Mutational analysis of a minibinder against a Bacillus cereus group DUF1433 protein

A phenylalanine on a helical segment stood out in the otherwise largely polar, strand-rich site on the target, a DUF1433 domain-containing protein from the Bacillus cereus group. All structures and binding effects described here were computed, and experiments would be needed to confirm them.

Target sequence: MTIIIIFFIGWCKNENNKEEEIINKAKEETIQYFKKTEGIDVTITDHEFGPKDFQTISISGYVTNDKTKEFTASVQYANNYHIGSISTTKNLELKN

Starting minibinder sequence: EEFYMKADPEEAEPLNKLAEFVKENKLDGIVLEEISDGRYILNLTDADADFEDVKELVEDAFSESGNDELKKFLLWFLRVFYKLAKKK

In the starting model, the first strand of the 88-residue binder paired with the target backbone at I86 and T88. Its third helix lay across the target's sheet and reached that phenylalanine, F54. Each variant was compared with the parent, the best design up to that point.

(1) Y4N changed a residue in the binder's first strand that made a backbone hydrogen bond with target T88 and rested against target K90. With Y4N present, the binder's hold on the target was predicted to loosen greatly, and the parent was kept. Asparagine retained the backbone pairing and added hydrogen bonds to target T88 and the backbone of target K90 and L92, but binder D8 lost its bonds to target H82 and G84. The new polar contacts apparently could not replace an aromatic ring lying against the lysine side chain.

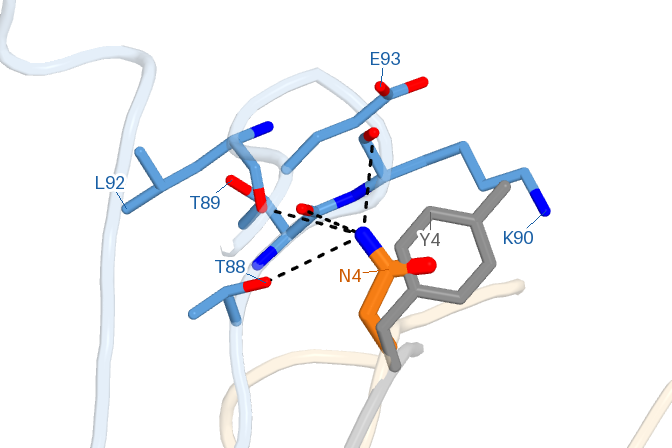
Y4N is shown near target T88, K90 and L92, with the old side chain in gray, the new one in orange and target residues in blue. Dashes in these pictures mark polar contacts in a single prediction; the description keeps to bonds found in a majority of the models.

(2) P14R replaced a proline in the binder's first helix that had no lasting contact with the target. Predicted binding after P14R was improved, and this variant became the parent. The arginine had no consistent partner in this model either, so its own contacts did not explain the gain. Elsewhere, binder K72 met target P51 and binder W76 bonded to the backbone of target E48, while binder E11 and R39 lost hydrogen bonds. Removing proline may have steadied the helix and altered how the binder sat.

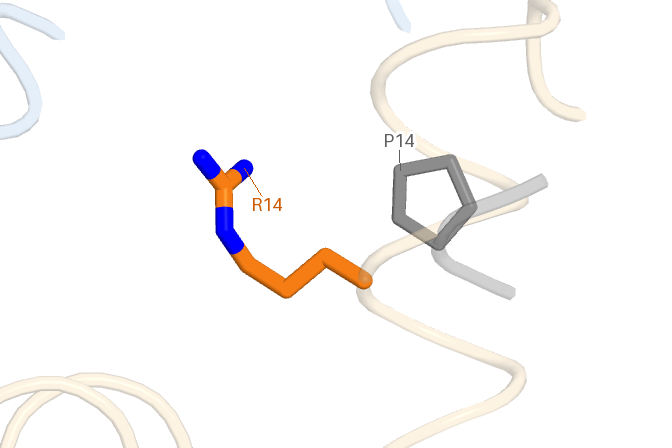
P14R is shown with no target residue near enough to be drawn.

(3) K88A shortened the binder's terminal lysine, which only grazed target E70. The predicted direction of binding was neither up nor down, and the parent was retained. Alanine made no persistent contact. A lysine at a probably mobile chain end seemed to gain little from the nearby acid.

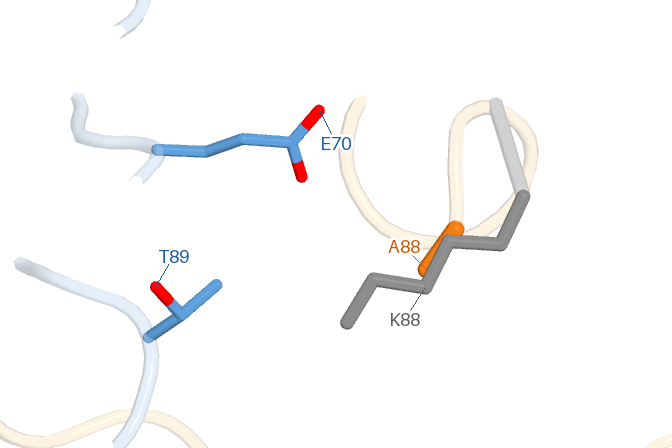
K88A is shown beside target E70 and T89.

(4) E11D and L84D were introduced together. Binder E11, in the first helix, had lain against target G84, and binder L84, in the third, against target E70. With both present, the modelled hold weakened sharply, and neither was kept. D11 still reached target G84 and D84 hydrogen-bonded to target T72, while binder F3 lost target T89. Exchanging a hydrophobic side chain for an acid near target E70 plausibly brought repulsion and a cost of shedding water, although the two mutations were not separated.

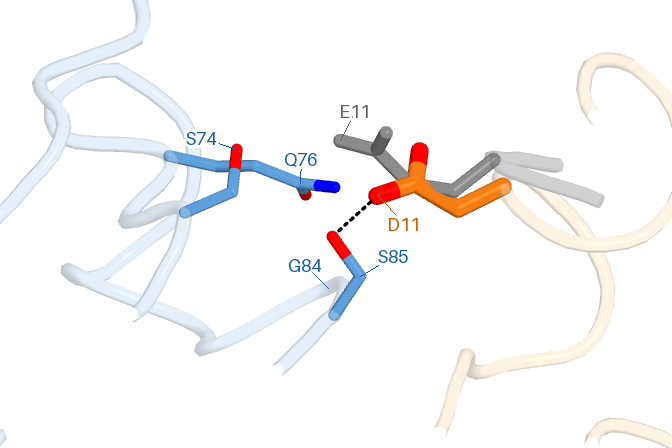
E11D is shown with target S74, Q76, G84 and S85.

(5) A7I was combined with K72V. Binder A7, in the first strand, had brushed target G84 and S85, and binder K72, in the third helix, had rested on target P51. Binding after this pair was predicted to be reduced, so the parent stood. I7 pressed against target S85, and V72 met target F54 instead of P51. Binder W76 gained a hydrogen bond to target S74 but lost target F49 and its bond to the backbone of target E48. This suggested a shifted helix, for which either mutation could have been responsible.

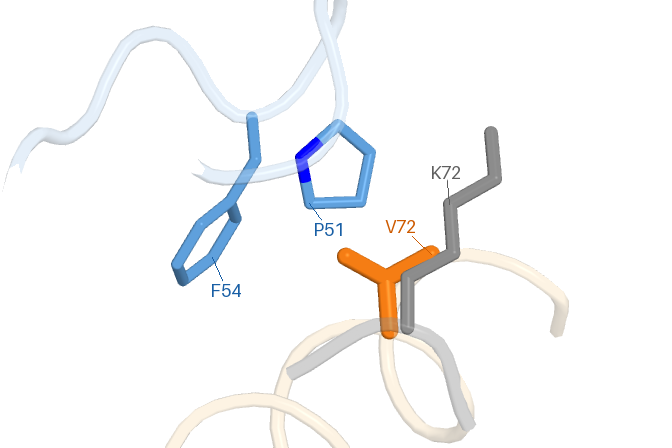
K72V is shown near target P51 and F54, with the old binder laid onto the new pose.

(6) E10D and L84A shortened two binder residues: E10, in the first helix, had no regular partner, and L84 had contacted target E70. Overall, computed binding moved in neither direction, and the pair was not adopted. D10 skimmed target Q76, A84 only just reached target E70, and binder V80 lost target S58 and T72. The full bulk of leucine thus appeared dispensable, at least alongside E10D, which fitted the idea that charge had been the difficulty with L84D.

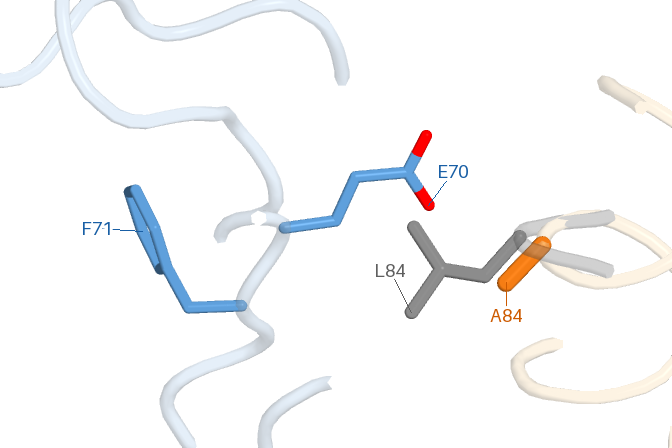
L84A is shown beside target E70 and F71.

(7) D8E lengthened a binder loop residue that hydrogen-bonded to target H82 and paired through its backbone with target G84. With D8E present, the hold was expected to stay about the same, and the parent remained. Glutamate kept the backbone bond but lost the link to target H82, while binder R14 came against target F54. The histidine bond therefore seemed expendable so long as the main chain stayed paired.

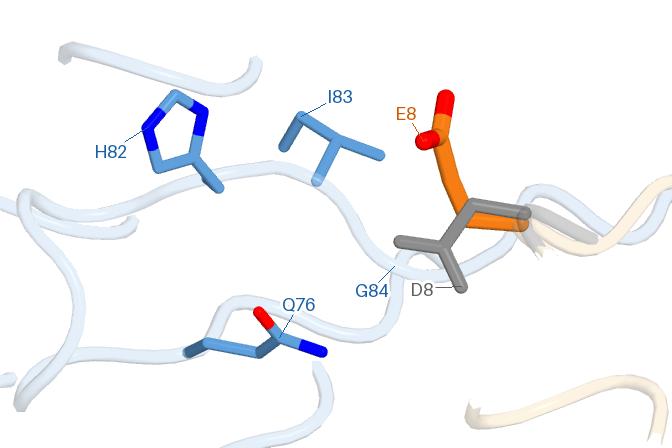
D8E is shown with target Q76, H82, I83 and G84.

(8) A7I was next made alone, enlarging the binder alanine that sat lightly against target G84 and S85. Predicted binding after A7I was greatly reduced, and the mutation was discarded. Isoleucine again contacted target S85, but binder M5 lost target S87 and binder K72 lost target P51. A branched side chain probably had too little room where the binder strand ran close to the target. A7I was thus enough to cause a predicted loss, and the decline in variant 5 could not be assigned to K72V.

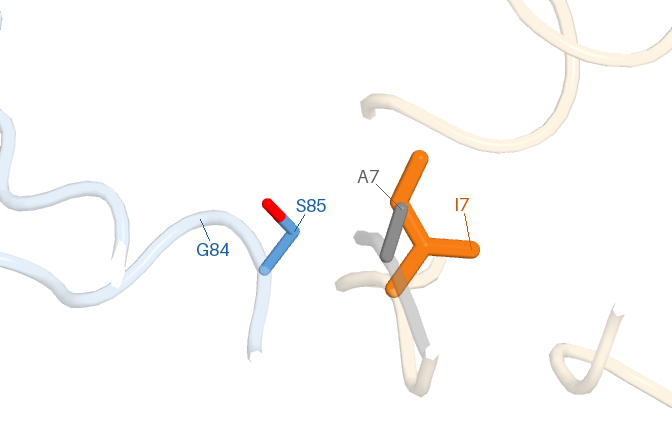
A7I is shown against target G84 and S85.

(9) E69D shortened an acid in the binder's third helix that made glancing contact with target F54. The computed trend in binding was flat, and the parent was kept. Aspartate lay near the like-charged target D53, while binder E11 regained a hydrogen bond to target Q76. Any repulsion was presumably modest at this edge of the interface, or was offset.

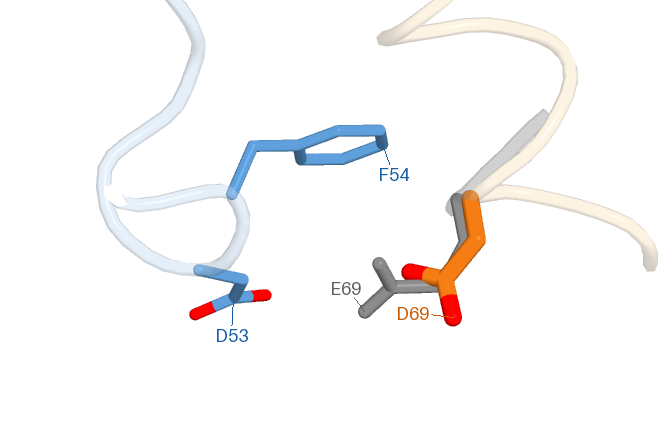
E69D is shown near target D53 and F54.

(10) E10D was made by itself, at a binder position that had no stable target contact. With it present, the hold was predicted to remain much as it was, and the parent continued. D10 lightly touched target Q76, and binder E11 bonded to that glutamine. Either acid seemed acceptable here, making it less likely that E10D had masked a large cost of L84A in variant 6.

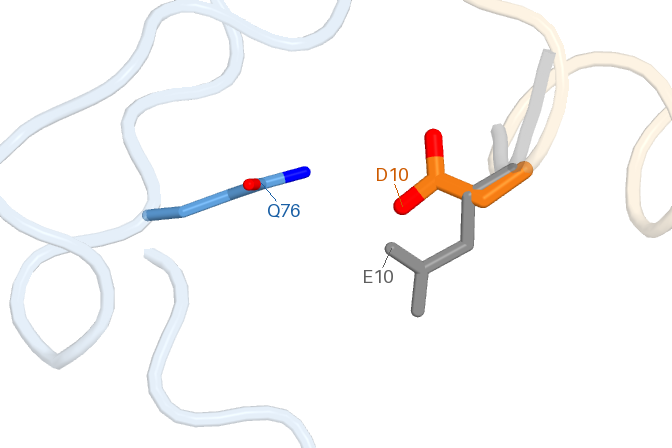
E10D is shown beside target Q76.

(11) D8E was paired with E11Q. Both original binder residues had contacted target G84, and D8 had also bonded to target H82. Modelled binding after these mutations was essentially unchanged, and neither was carried forward. E8 kept only its backbone bond to target G84, and Q11 lay against the same glycine. A negative charge at binder position 11 appeared unnecessary, as suited a neighbor with no charge of its own.

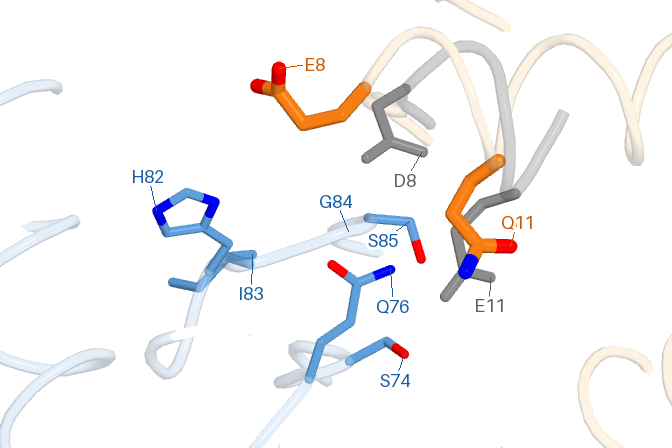
D8E and E11Q are shown with target Q76, H82, G84 and S85.

(12) K87S replaced a lysine in the binder's C-terminal loop that hydrogen-bonded to target T45. The predicted direction of binding was upward, and the variant became the parent. Serine hydrogen-bonded to target E70 instead, binder K88 settled against that glutamate, and binder E1 no longer lay close to it. A short hydroxyl side chain may have secured the tail with less loss of freedom than a long lysine, and the easing of like-charge proximity may have helped.

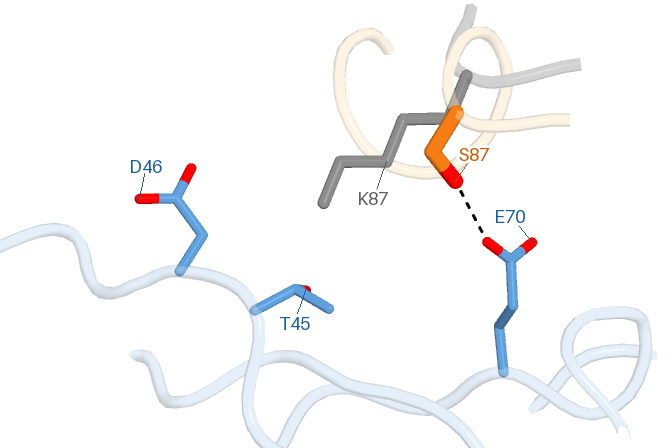
K87S is shown with target T45, D46 and E70.

(13) L84F put an aromatic ring in place of the binder leucine, which now contacted target E70 and T72. With L84F present, the predicted hold became much looser, and the parent was retained. Phenylalanine lay against target E70 and F71, but along the same helix binder F81 lost target T72, binder V80 lost target E48, and binder W76 lost its bond to that glutamate's backbone. Given the tolerance of alanine, the ring was probably too large and displaced the helix.

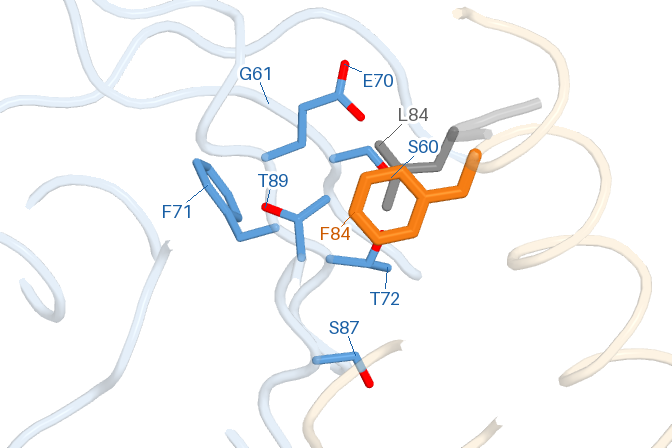
L84F is shown among target S60, E70, F71, T72 and S87.

(14) K88Q removed the side-chain charge from the binder's last residue, which in this parent rested against target E70. Computed binding after K88Q was about the same, and the mutation was not kept. Glutamine made only slight contact with target E70. As with K88A, the terminal lysine appeared to contribute little.

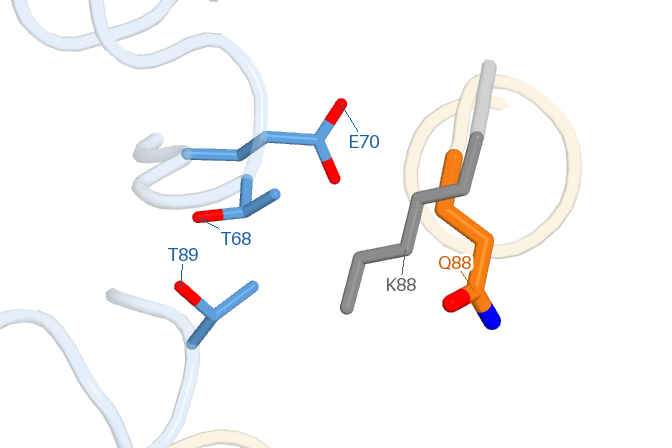
K88Q is shown near target T68, E70 and T89.

(15) E11A trimmed the binder glutamate that lay against target G84. On balance, predicted binding neither rose nor fell, and the parent stood. Alanine retained a faint contact with the glycine. Since both glutamine and alanine were tolerated here, L84D became the likelier cause of the loss in variant 4, though E11D was never examined alone.

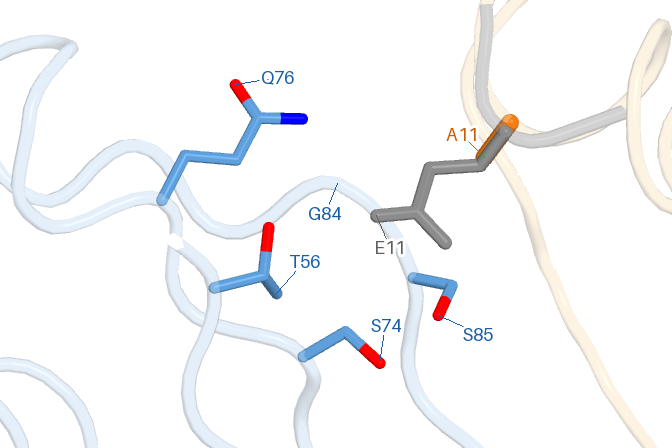
E11A is shown with target Q76, G84 and S85.

(16) M5I and F73Y were made together. Binder M5, in the first strand, had contacted target S87, and binder F73, in the third helix, had lain against target F54. With both present, the hold was predicted to tighten, and both entered the new parent. I5 only skimmed target S85, I86 and S87, Y73 stayed on target F54, and binder V80 lost target E48, so the contacts offered no clear explanation. Isoleucine's preference for strands may have helped, as may an aromatic ring with a water-compatible hydroxyl, but neither mutation could be credited individually.

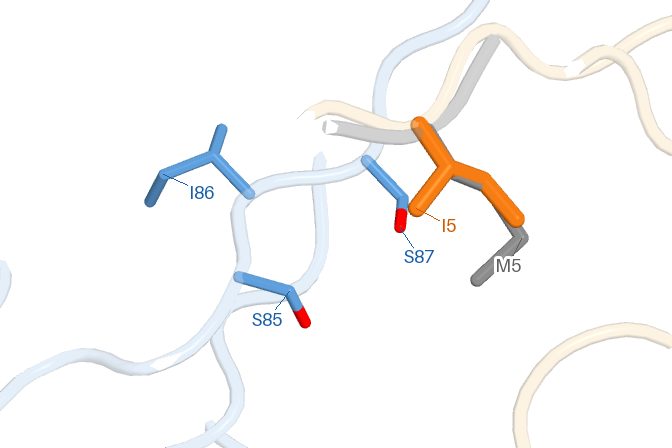
M5I is shown along target S85, I86 and S87.

(17) E64G and E69I replaced two binder acids: E64, in a loop away from steady contact, and E69, which now rested against target F54. Predicted binding after the pair was little changed, and the parent was kept. G64 remained without a partner, and I69 took over the contact with target F54. A more hydrophobic neighbor for this ring brought no evident benefit, although an opposing effect of the glycine could not be excluded.

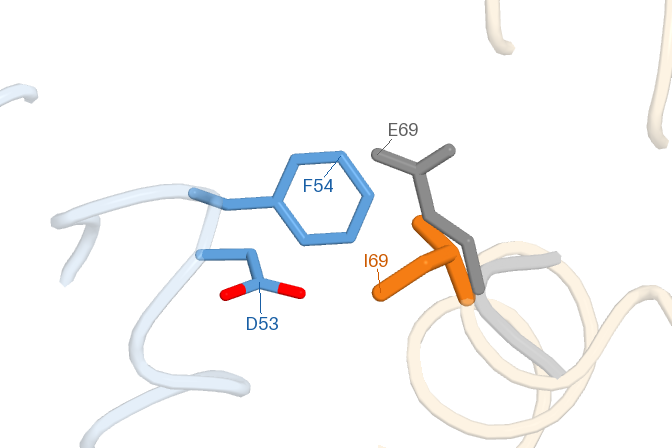
E69I is shown beside target D53 and F54.

(18) V80I added a carbon to a valine in the binder's third helix that sat against target S58 and T72. The computed direction of binding was downward, and the mutation was not adopted. Isoleucine kept target T72 but lost target S58. Binder W76 lost its contact and backbone-directed hydrogen bond with target E48, and binder K72 lost target P51. Even this small increase in bulk may have lifted the helix from the sheet.

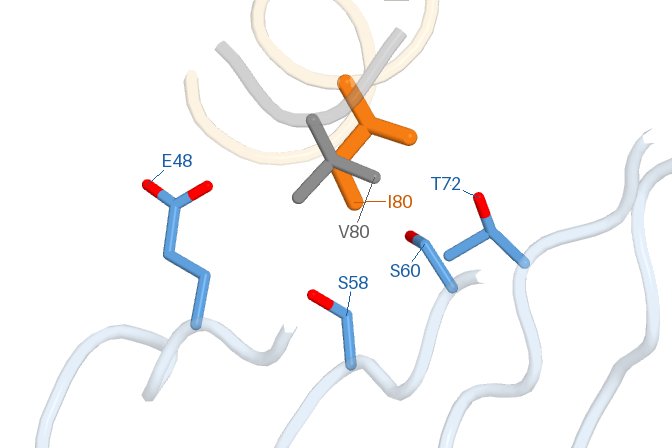
V80I is shown with target E48, S58, S60 and T72.

The best design was variant 16, which carried M5I, P14R, F73Y and K87S. It was predicted to bind far better than the starting design, with a confidently modelled interface.

Final minibinder sequence: EEFYIKADPEEAERLNKLAEFVKENKLDGIVLEEISDGRYILNLTDADADFEDVKELVEDAFSESGNDELKKYLLWFLRVFYKLAKSK

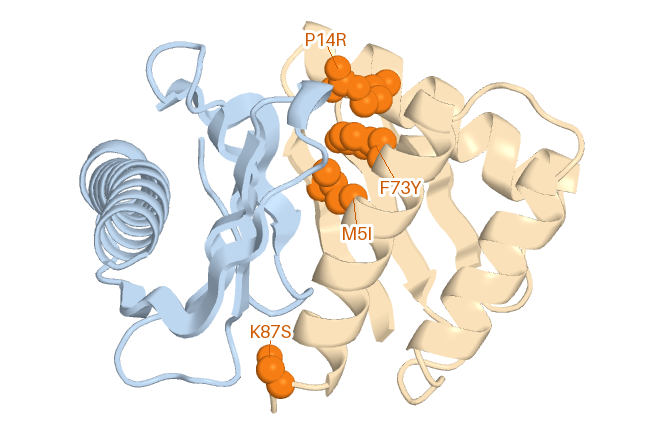
The final complex is shown with the target in pale blue, the binder in pale orange and the side chains that differ from the start as orange spheres.

The predictions favored a binder strand paired with the target backbone at G84, I86 and T88, with tyrosine at binder position 4 against target K90 and a small residue at position 7. In the third helix, binder W76 covered target E48 to P51, T56 and S58, binder F81 met target T72 and S87, and binder R79 and K83 formed salt bridges with the acidic patch of target D46 and E48. These four binder residues were never mutated, so their importance was inferred from contacts alone. Target F54 was met by an aromatic residue at binder position 73 and, in the final model, by binder R14 and E69.

The models also favored arginine over proline at binder position 14, valine at 80, leucine or a smaller nonpolar residue at 84, and serine at 87 as a hydrogen-bond partner for target E70. Binder positions 8, 10, 11, 69 and 88 offered latitude. The predictions argued against trading the ring at binder position 4 for a small amide, probably against an acid at 84, and most consistently against extra bulk at 7, 80 and 84, where the binder already lay close to the target's sheet.